# Shaping a nanobody against FlgN

The target is the FlgN protein from Marinospirillum: MSTNSTQAFKDLLLVAIGNLKKLLQVVEQEYQLLQTGASDAEELEALTEKKNQLLQQIEVDVDQRKEFLKTQDLNPDMDGLESFFASLPEANAAALRKGWNQLISLLEKIHQQNNINGRLINRALQHFDVLLNAMQETQGKVRVYHPSGGAGDLNIPRNLGKA

The starting nanobody, numbered sequentially rather than by an antibody scheme: QVQLQESGGGLVQPGGSLRLSCAASGLTYNIGVMSWYRQAPGKERELVATTGLSDGSTQYADSVKGRFTISRDNAKNTVSLQMNSLKPEDTAVYYCNLINLDAFPKPNYWGQGTQVTVSS

Predicted structure:
Amino acid sequence: MSTNSTQAFKDLLLVAIGNLKKLLQVVEQEYQLLQTGASDAEELEALTEKKNQLLQQIEVDVDQRKEFLKTQDLNPDMDGLESFFASLPEANAAALRKGWNQLISLLEKIHQQNNINGRLINRALQHFDVLLNAMQETQGKVRVYHPSGGAGDLNIPRNLGKA
Amino acid sequence: QVQLQESGGGLVQPGGSLRLSCAASGLTYNIGVMSWYRQAPGKERELVATTGLSDGSTQYADSVKGRFTISRDNAKNTVSLQMNSLKPEDTAVYYCNLINLDAFPKPNYWGQGTQVTVSS
Repeated sequence: MSTNSTQAFKDLLLVAIGNLKKLLQVVEQEYQLLQTGASDAEELEALTEKKNQLLQQIEVDVDQRKEFLKTQDLNPDMDGLESFFASLPEANAAALRKGWNQLISLLEKIHQQNNINGRLINRALQHFDVLLNAMQETQGKVRVYHPSGGAGDLNIPRNLGKA
Repeated sequence: QVQLQESGGGLVQPGGSLRLSCAASGLTYNIGVMSWYRQAPGKERELVATTGLSDGSTQYADSVKGRFTISRDNAKNTVSLQMNSLKPEDTAVYYCNLINLDAFPKPNYWGQGTQVTVSS
């Protein structure tokens, strides 16, 4: 039973870590585009779409961890997770804690990078809004980047925190 | 539950130094991201510095690199911002922020702010 539950949680961790690594890569790519100051609007939109798709996957990963804790008759929170680790043989708990710590480190890096990207996107949008106002006098279609919809959006915490 | 308290703001001459502190009470696990933001009158709030609570990694806004240092107090649950070579442009209300990753709903906490004024 503990071996089965150890492997089940390990499998959930590996999937979640993989998705978080992909998301980190996307927010780092977003940073590089913003750093040049000559970012292609289509490239930035593609990264935003990739980011949104990965956030949906991460929400599923969080839901699966919560459901796992419920199957163990534990609260779906950090206290429940610590109780789960305490219920395992020491070697099993140590291995899972190492994976959990890797997951947490990735989350922290993503949040830090997203905070940095948000500042850069905000400045780009301010300049873009000035240009769009001038262009609207001649009319035509207008495309606006939202500060909260781009890299500076803290929606990652919303999905990850609410799970 | 979790509460953030900033301290250390004040009036200083250009070229001077200040050290801000942010104490987080009610934090059960050291998992999350703590950051300093600032807001000058008429401007948007901007990130100044950020640190990861589990790995200690740091990042800074370009405007403060080499002058400001974010650090964690070894006494736990305190993050500090050492601000050197202060300029009038650094005048702002400085806010502490915590993204708490130790619960599955993870609230985003803000302090009340502390005023930093750099004037000649």

Every structure and outcome here is a computed prediction, and none has been confirmed by experiment.

## The three CDR loops

Step 1. What is the predicted binding outcome of Y29F, D102E, P105K and K106P in the starting nanobody, our template?

Result: A large reduction. In the template, CDR1's Y29 rests against target M78 and E82 and hydrogen-bonds to D79, a bond phenylalanine cannot make. The three CDR3 positions have little or no contact. The variant has no reliable pose, so the cause stays open.

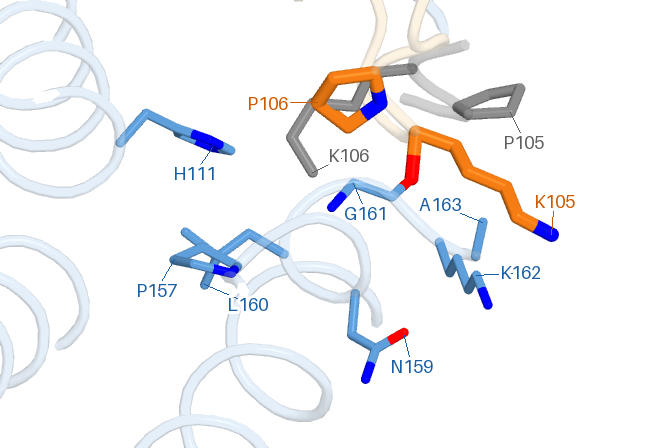
K106P and P105K near target H111, P157 and N159, with old side chains gray, new ones orange and target residues blue. Each close-up shows one of several predicted models, with close polar atoms joined by dashes; the text goes by what most predictions agree on, which may be fewer bonds.

Step 2. Do G52A and I99Y help or harm predicted binding?

Result: They help. In CDR2, G52 only grazes target E108 and Q112, whereas alanine's methyl group settles against E108. In CDR3, Y99 meets target H111 as isoleucine did, but offers an aromatic ring. Either may improve the fit, although the pose shifts and binder D55, S57 and L101 each lose a contact. Both mutations enter the template.

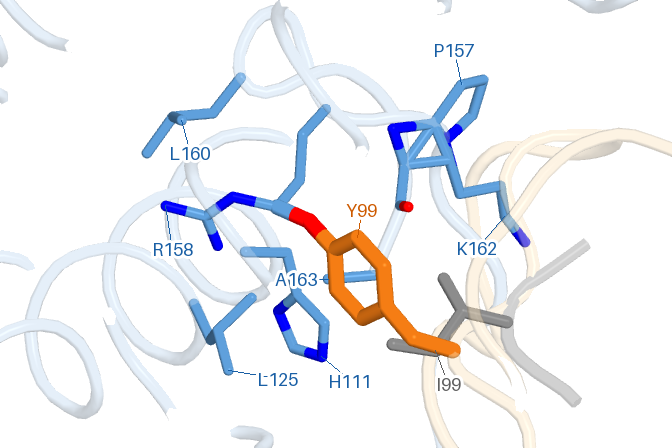
I99Y with target H111, L125 and P157.

Step 3. Do Y29N, Y99I, D102G and P107S weaken predicted binding?

Result: Yes, greatly. N29 has no lasting contact with the target's M78, D79 and E82 patch. I99 only brushes target H111, and G102 loses aspartate's packing against M78. Position 107 makes no steady contact either way. Shrinking three contacting side chains probably leaves too little surface engaged.

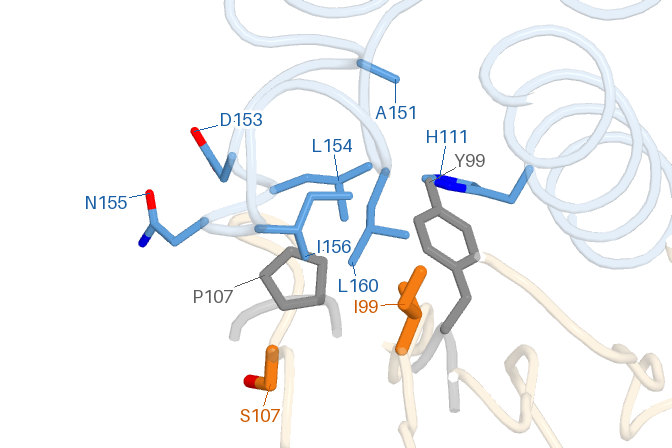
Y99I and P107S with target H111, L154 and I156.

Step 4. True or false: T51R, S54E, F104R and N108Y are predicted to cost the binder some of its binding.

Result: True; much is lost, and no dependable pose emerges. In the template, S54 hydrogen-bonds to target E108, which a glutamate might repel. F104 lies against target K66, P76 and D77, where arginine could be a poor substitute for a greasy ring. T51 and N108 contribute little contact.

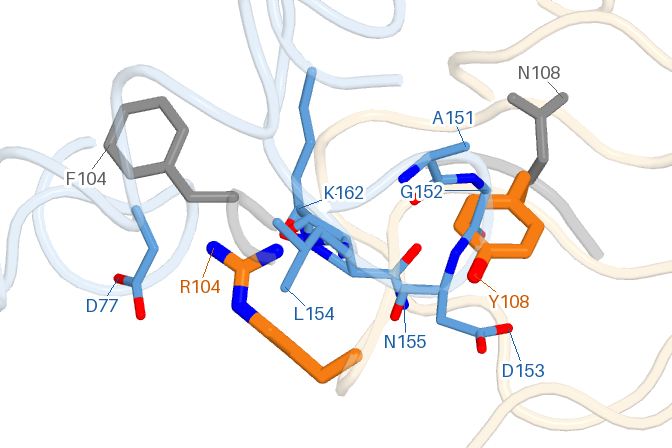
N108Y and F104R, overlaid on the template's pose, with target D77, D153 and L154.

## Position 29 and the CDR3 loop

Step 5. What consequence do Y29F and N108D have for predicted binding?

Result: It becomes much weaker. The pose shifts, and F29 keeps none of tyrosine's contacts, while binder position 108 goes from no steady contact to grazing target H111. The missing hydroxyl is a plausible cause, though it is not tested alone.

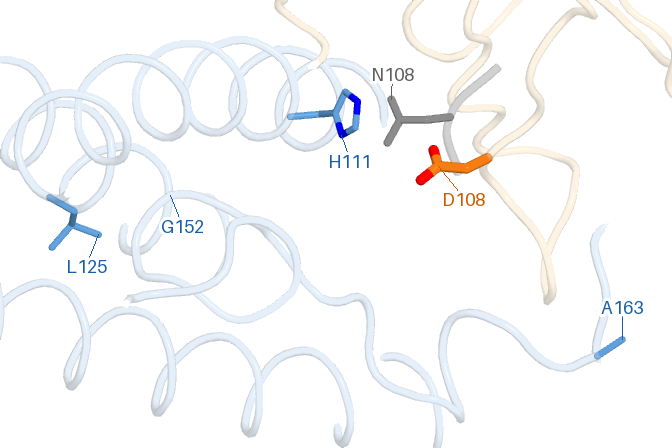
N108D with target H111 and L125.

Step 6. Categorise Y29F with D102E: is the pair predicted to be affinity-enhancing, affinity-reducing or affinity-neutral?

Result: Strongly affinity-reducing in the model, with no trustworthy pose. Both original residues lie against target M78. Glutamate keeps aspartate's charge and adds length, while phenylalanine removes the group that can bond to target D79.

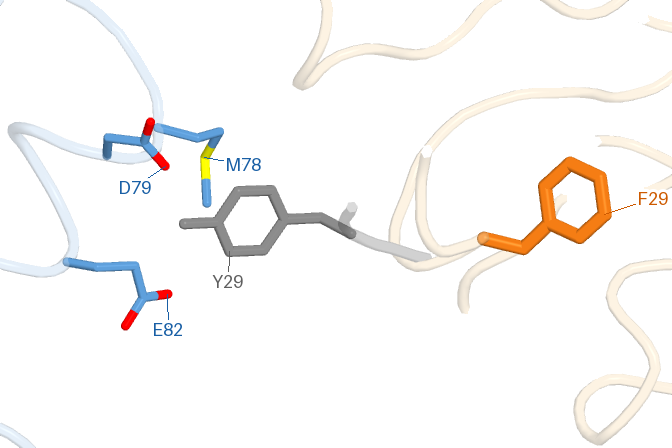
Y29F, overlaid on the template's pose, with target M78, D79 and E82.

Step 7. What is the predicted outcome of Y29F with A103N?

Result: A large reduction. Position 103 has no steady contact before or after. F29 comes away from its patch, and in the shifted pose binder T50 stops packing against target Q112. Suspicion again falls on position 29.

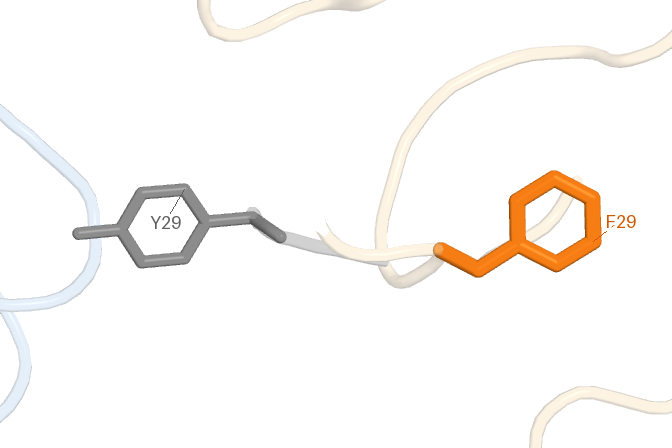
Y29F, with the old binder overlaid on the new pose and no target residue close enough to draw.

Step 8. Do S54T, T58I, Y99F and D102F help or harm predicted binding?

Result: They harm it badly. T54 keeps serine's hydrogen bonds to target E108, I58 still skims Q112, and F99 still meets H111. F102 even extends its packing from target M78 to W100 and I104. The pose shifts, but these contacts do not explain the loss.

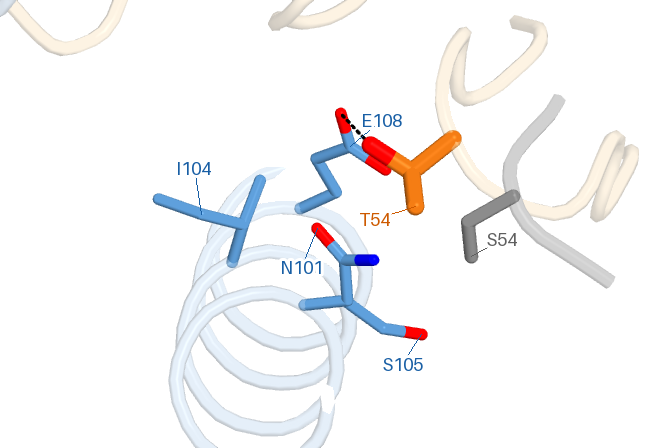
S54T with target I104, S105 and E108.

Step 9. Do Y29F, D102E and A103N together weaken predicted binding?

Result: Yes, by a wide margin. E102 packs against target M78 as aspartate did, and position 103 remains without steady contact. F29 also reaches M78, but loses the E82 contact and the D79 hydrogen bond. A ring alone seems insufficient for this partly acidic patch.

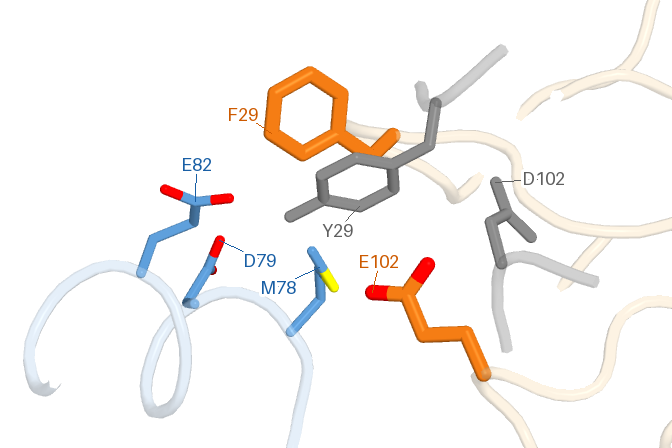
Y29F and D102E with target M78, D79 and E82.

## The E108 helix and the M78 patch

Step 10. True or false: G32L, V33R, T58S and Y109P are predicted to cost binding.

Result: True, a great deal, and the model finds no convincing pose. In the template's CDR1, the G32 backbone hydrogen-bonds to target E108, and V33 nestles against E108, H111 and Q112. Larger side chains may crowd this close approach to the helix. T58 and Y109 have little or no contact to lose.

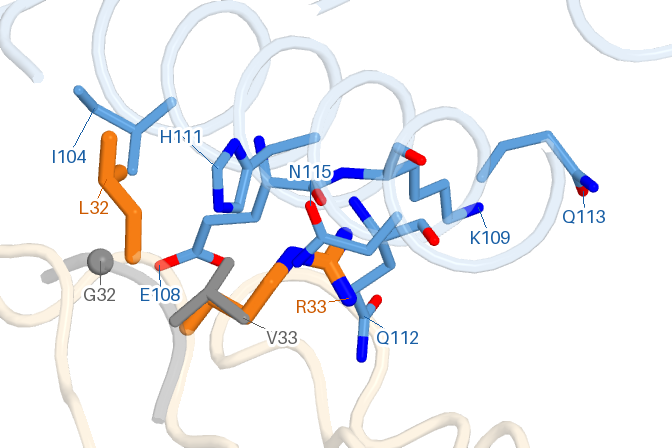
V33R and G32L, overlaid on the template's pose, with target E108, H111 and Q112.

Step 11. What consequence do T28K, D102E and P105S have for predicted binding?

Result: It becomes stronger. In CDR1, T28 has no steady partner, whereas K28 forms a salt bridge with target D79. Position 102 goes from packing against target M78 to a backbone-to-backbone hydrogen bond with it. S105 trades proline's contact with target L132 for a hydrogen bond to K66.

As the pose shifts, binder Y29 gains packing against D79, and framework E46 pairs with target R119. The credit cannot be divided, but D102E is evidently tolerable here, which points to Y29F in the earlier losses that combined them. All three mutations join the template.

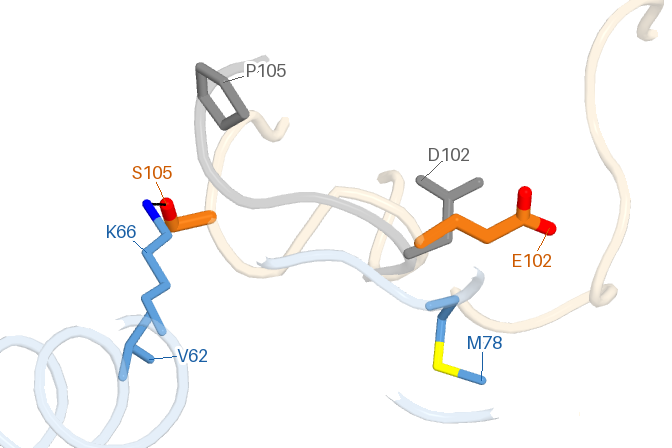
P105S and D102E, with the old binder overlaid on the new pose, beside target V62, K66 and M78.

Step 12. Are L53N and Y99D together predicted to be affinity-enhancing, affinity-reducing or affinity-neutral?

Result: Sharply affinity-reducing in the model. CDR2's position 53 only grazes target E108 in either form. D99 still packs against target H111 and adds a hydrogen bond, but binder E46 and L47 each lose a contact with target R119, and L101 leaves I104. The new bond may not repay the lost ring and shifted pose.

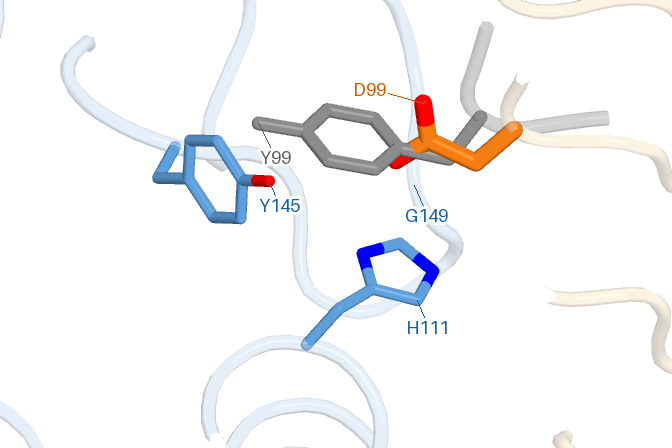
Y99D with target H111, Y145 and G149.

Step 13. What is the predicted outcome of Y29K with E102D?

Result: A large reduction. K29 forms a salt bridge with target E82 but gives up tyrosine's packing and its D79 bond. D102 loses the backbone bond to target M78, and binder I31 also leaves M78. Despite new contacts from binder L101 and A103, the hold on this patch appears looser.

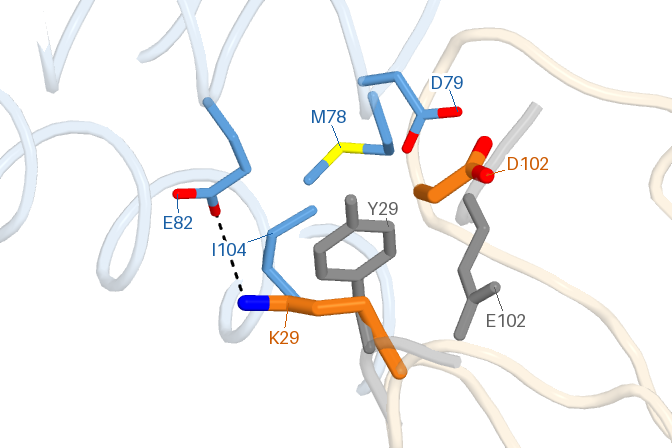
Y29K and E102D with target M78, D79 and E82.

## The loops along H111, I116 and D77

Step 14. Do Y29F, G32S, Q59D and Y99M help or harm predicted binding?

Result: They harm it severely, leaving no reliable pose. All four alter contacting residues: Y29 at target D79, G32 at E108, Q59 at I116 and Y99 at H111. Besides the lost hydroxyl at 29, a charge beside the nonpolar I116 could be costly.

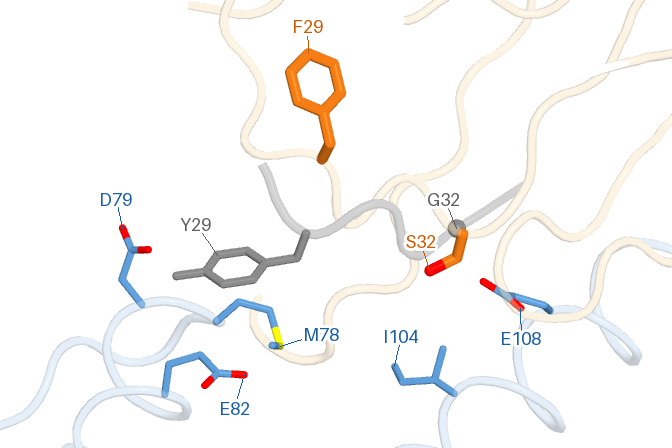
Y29F and G32S, overlaid on the template's pose, with target D79, E82 and E108.

Step 15. Do D55S, A103N, P107Y and N108D weaken predicted binding?

Result: No, they strengthen it. CDR2's D55 sits near the like-charged target E108, and neutral serine presumably relieves that repulsion. The three CDR3 positions start without steady contacts. Now D108 hydrogen-bonds to target H111, N103 brushes K66, P76 and D77, and Y107 skims N159. Binder T50 also gains a hydrogen bond to target Q112.

A103N and N108D previously lost only alongside Y29F, though neither is shown to help alone. All four mutations enter the template.

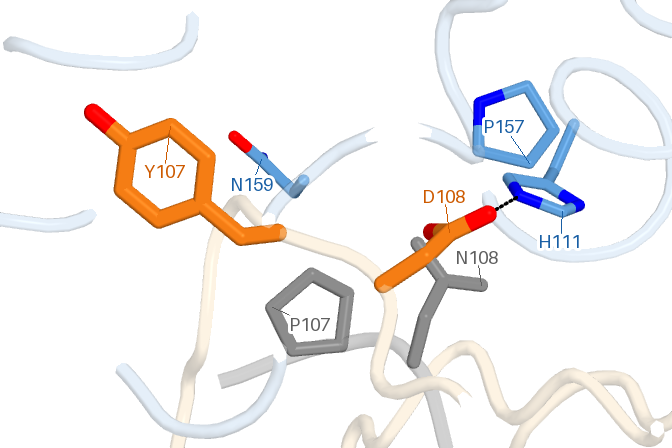
N108D and P107Y with target H111, P157 and N159.

Step 16. True or false: N97D and N103W, both in CDR3, are predicted to cost binding.

Result: True, and the loss is large. Position 97 loses its faint contact with target H111, while W103 packs against D77 more firmly than asparagine. Some polar contacts appear elsewhere, but binder Y29 loses packing against target D79, S54 loses a bond to E108, and A61 leaves R119. The bulky ring may push the binder out of its fit.

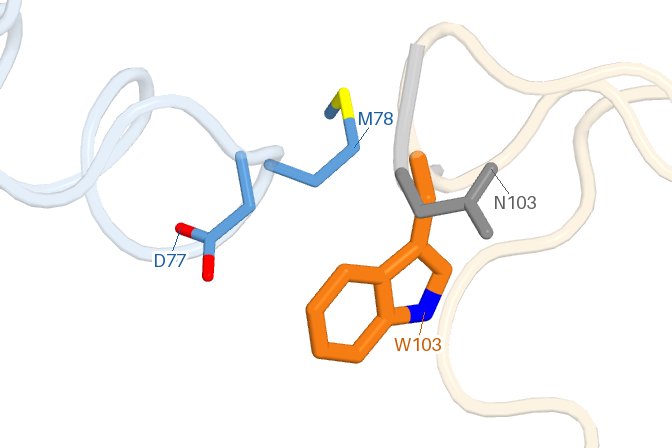
N103W with target D77 and M78.

## The whole interface

The best design is the template from step 15, with a confidently modelled interface and far better predicted binding than the start. It carries T28K, G52A, D55S, I99Y, D102E, A103N, P105S, P107Y and N108D.

Its sequence: QVQLQESGGGLVQPGGSLRLSCAASGLKYNIGVMSWYRQAPGKERELVATTALSSGSTQYADSVKGRFTISRDNAKNTVSLQMNSLKPEDTAVYYCNLYNLENFSKYDYWGQGTQVTVSS

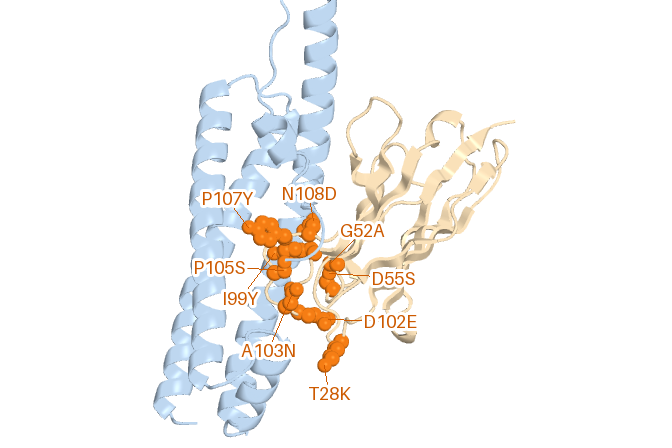
The whole final complex, with the target pale blue, the binder pale orange and the side chains that differ from the start as orange spheres.

At the target's M78, D79 and E82 patch, the predictions favor tyrosine at binder position 29, supplying both a ring and a hydroxyl. Every variant replacing it fares much worse, though always with other mutations. Beside it, K28 pairs with target D79, while I31 and E102 lie against M78.

Along the target's I104 to I116 helix, they favor small, uncharged binder residues near E108: G32, V33, A52, S54 and S55. Binder Y99 and D108 engage target H111, and L101 gives nonpolar cover to I104 and L107.

Elsewhere in the modelled interface, binder F104 fills a largely hydrophobic site including target L69, L81 and W100. Binder K106 pairs with target D63, and framework E44 and E46 with R158 and R119.

The predictions argue against replacing Y29 or Y99, enlarging positions 32 and 33, placing acids beside target E108, or putting bulky rings at 102 or 103. These lessons come from combined mutations, which also show that a new contact can accompany a worse overall prediction.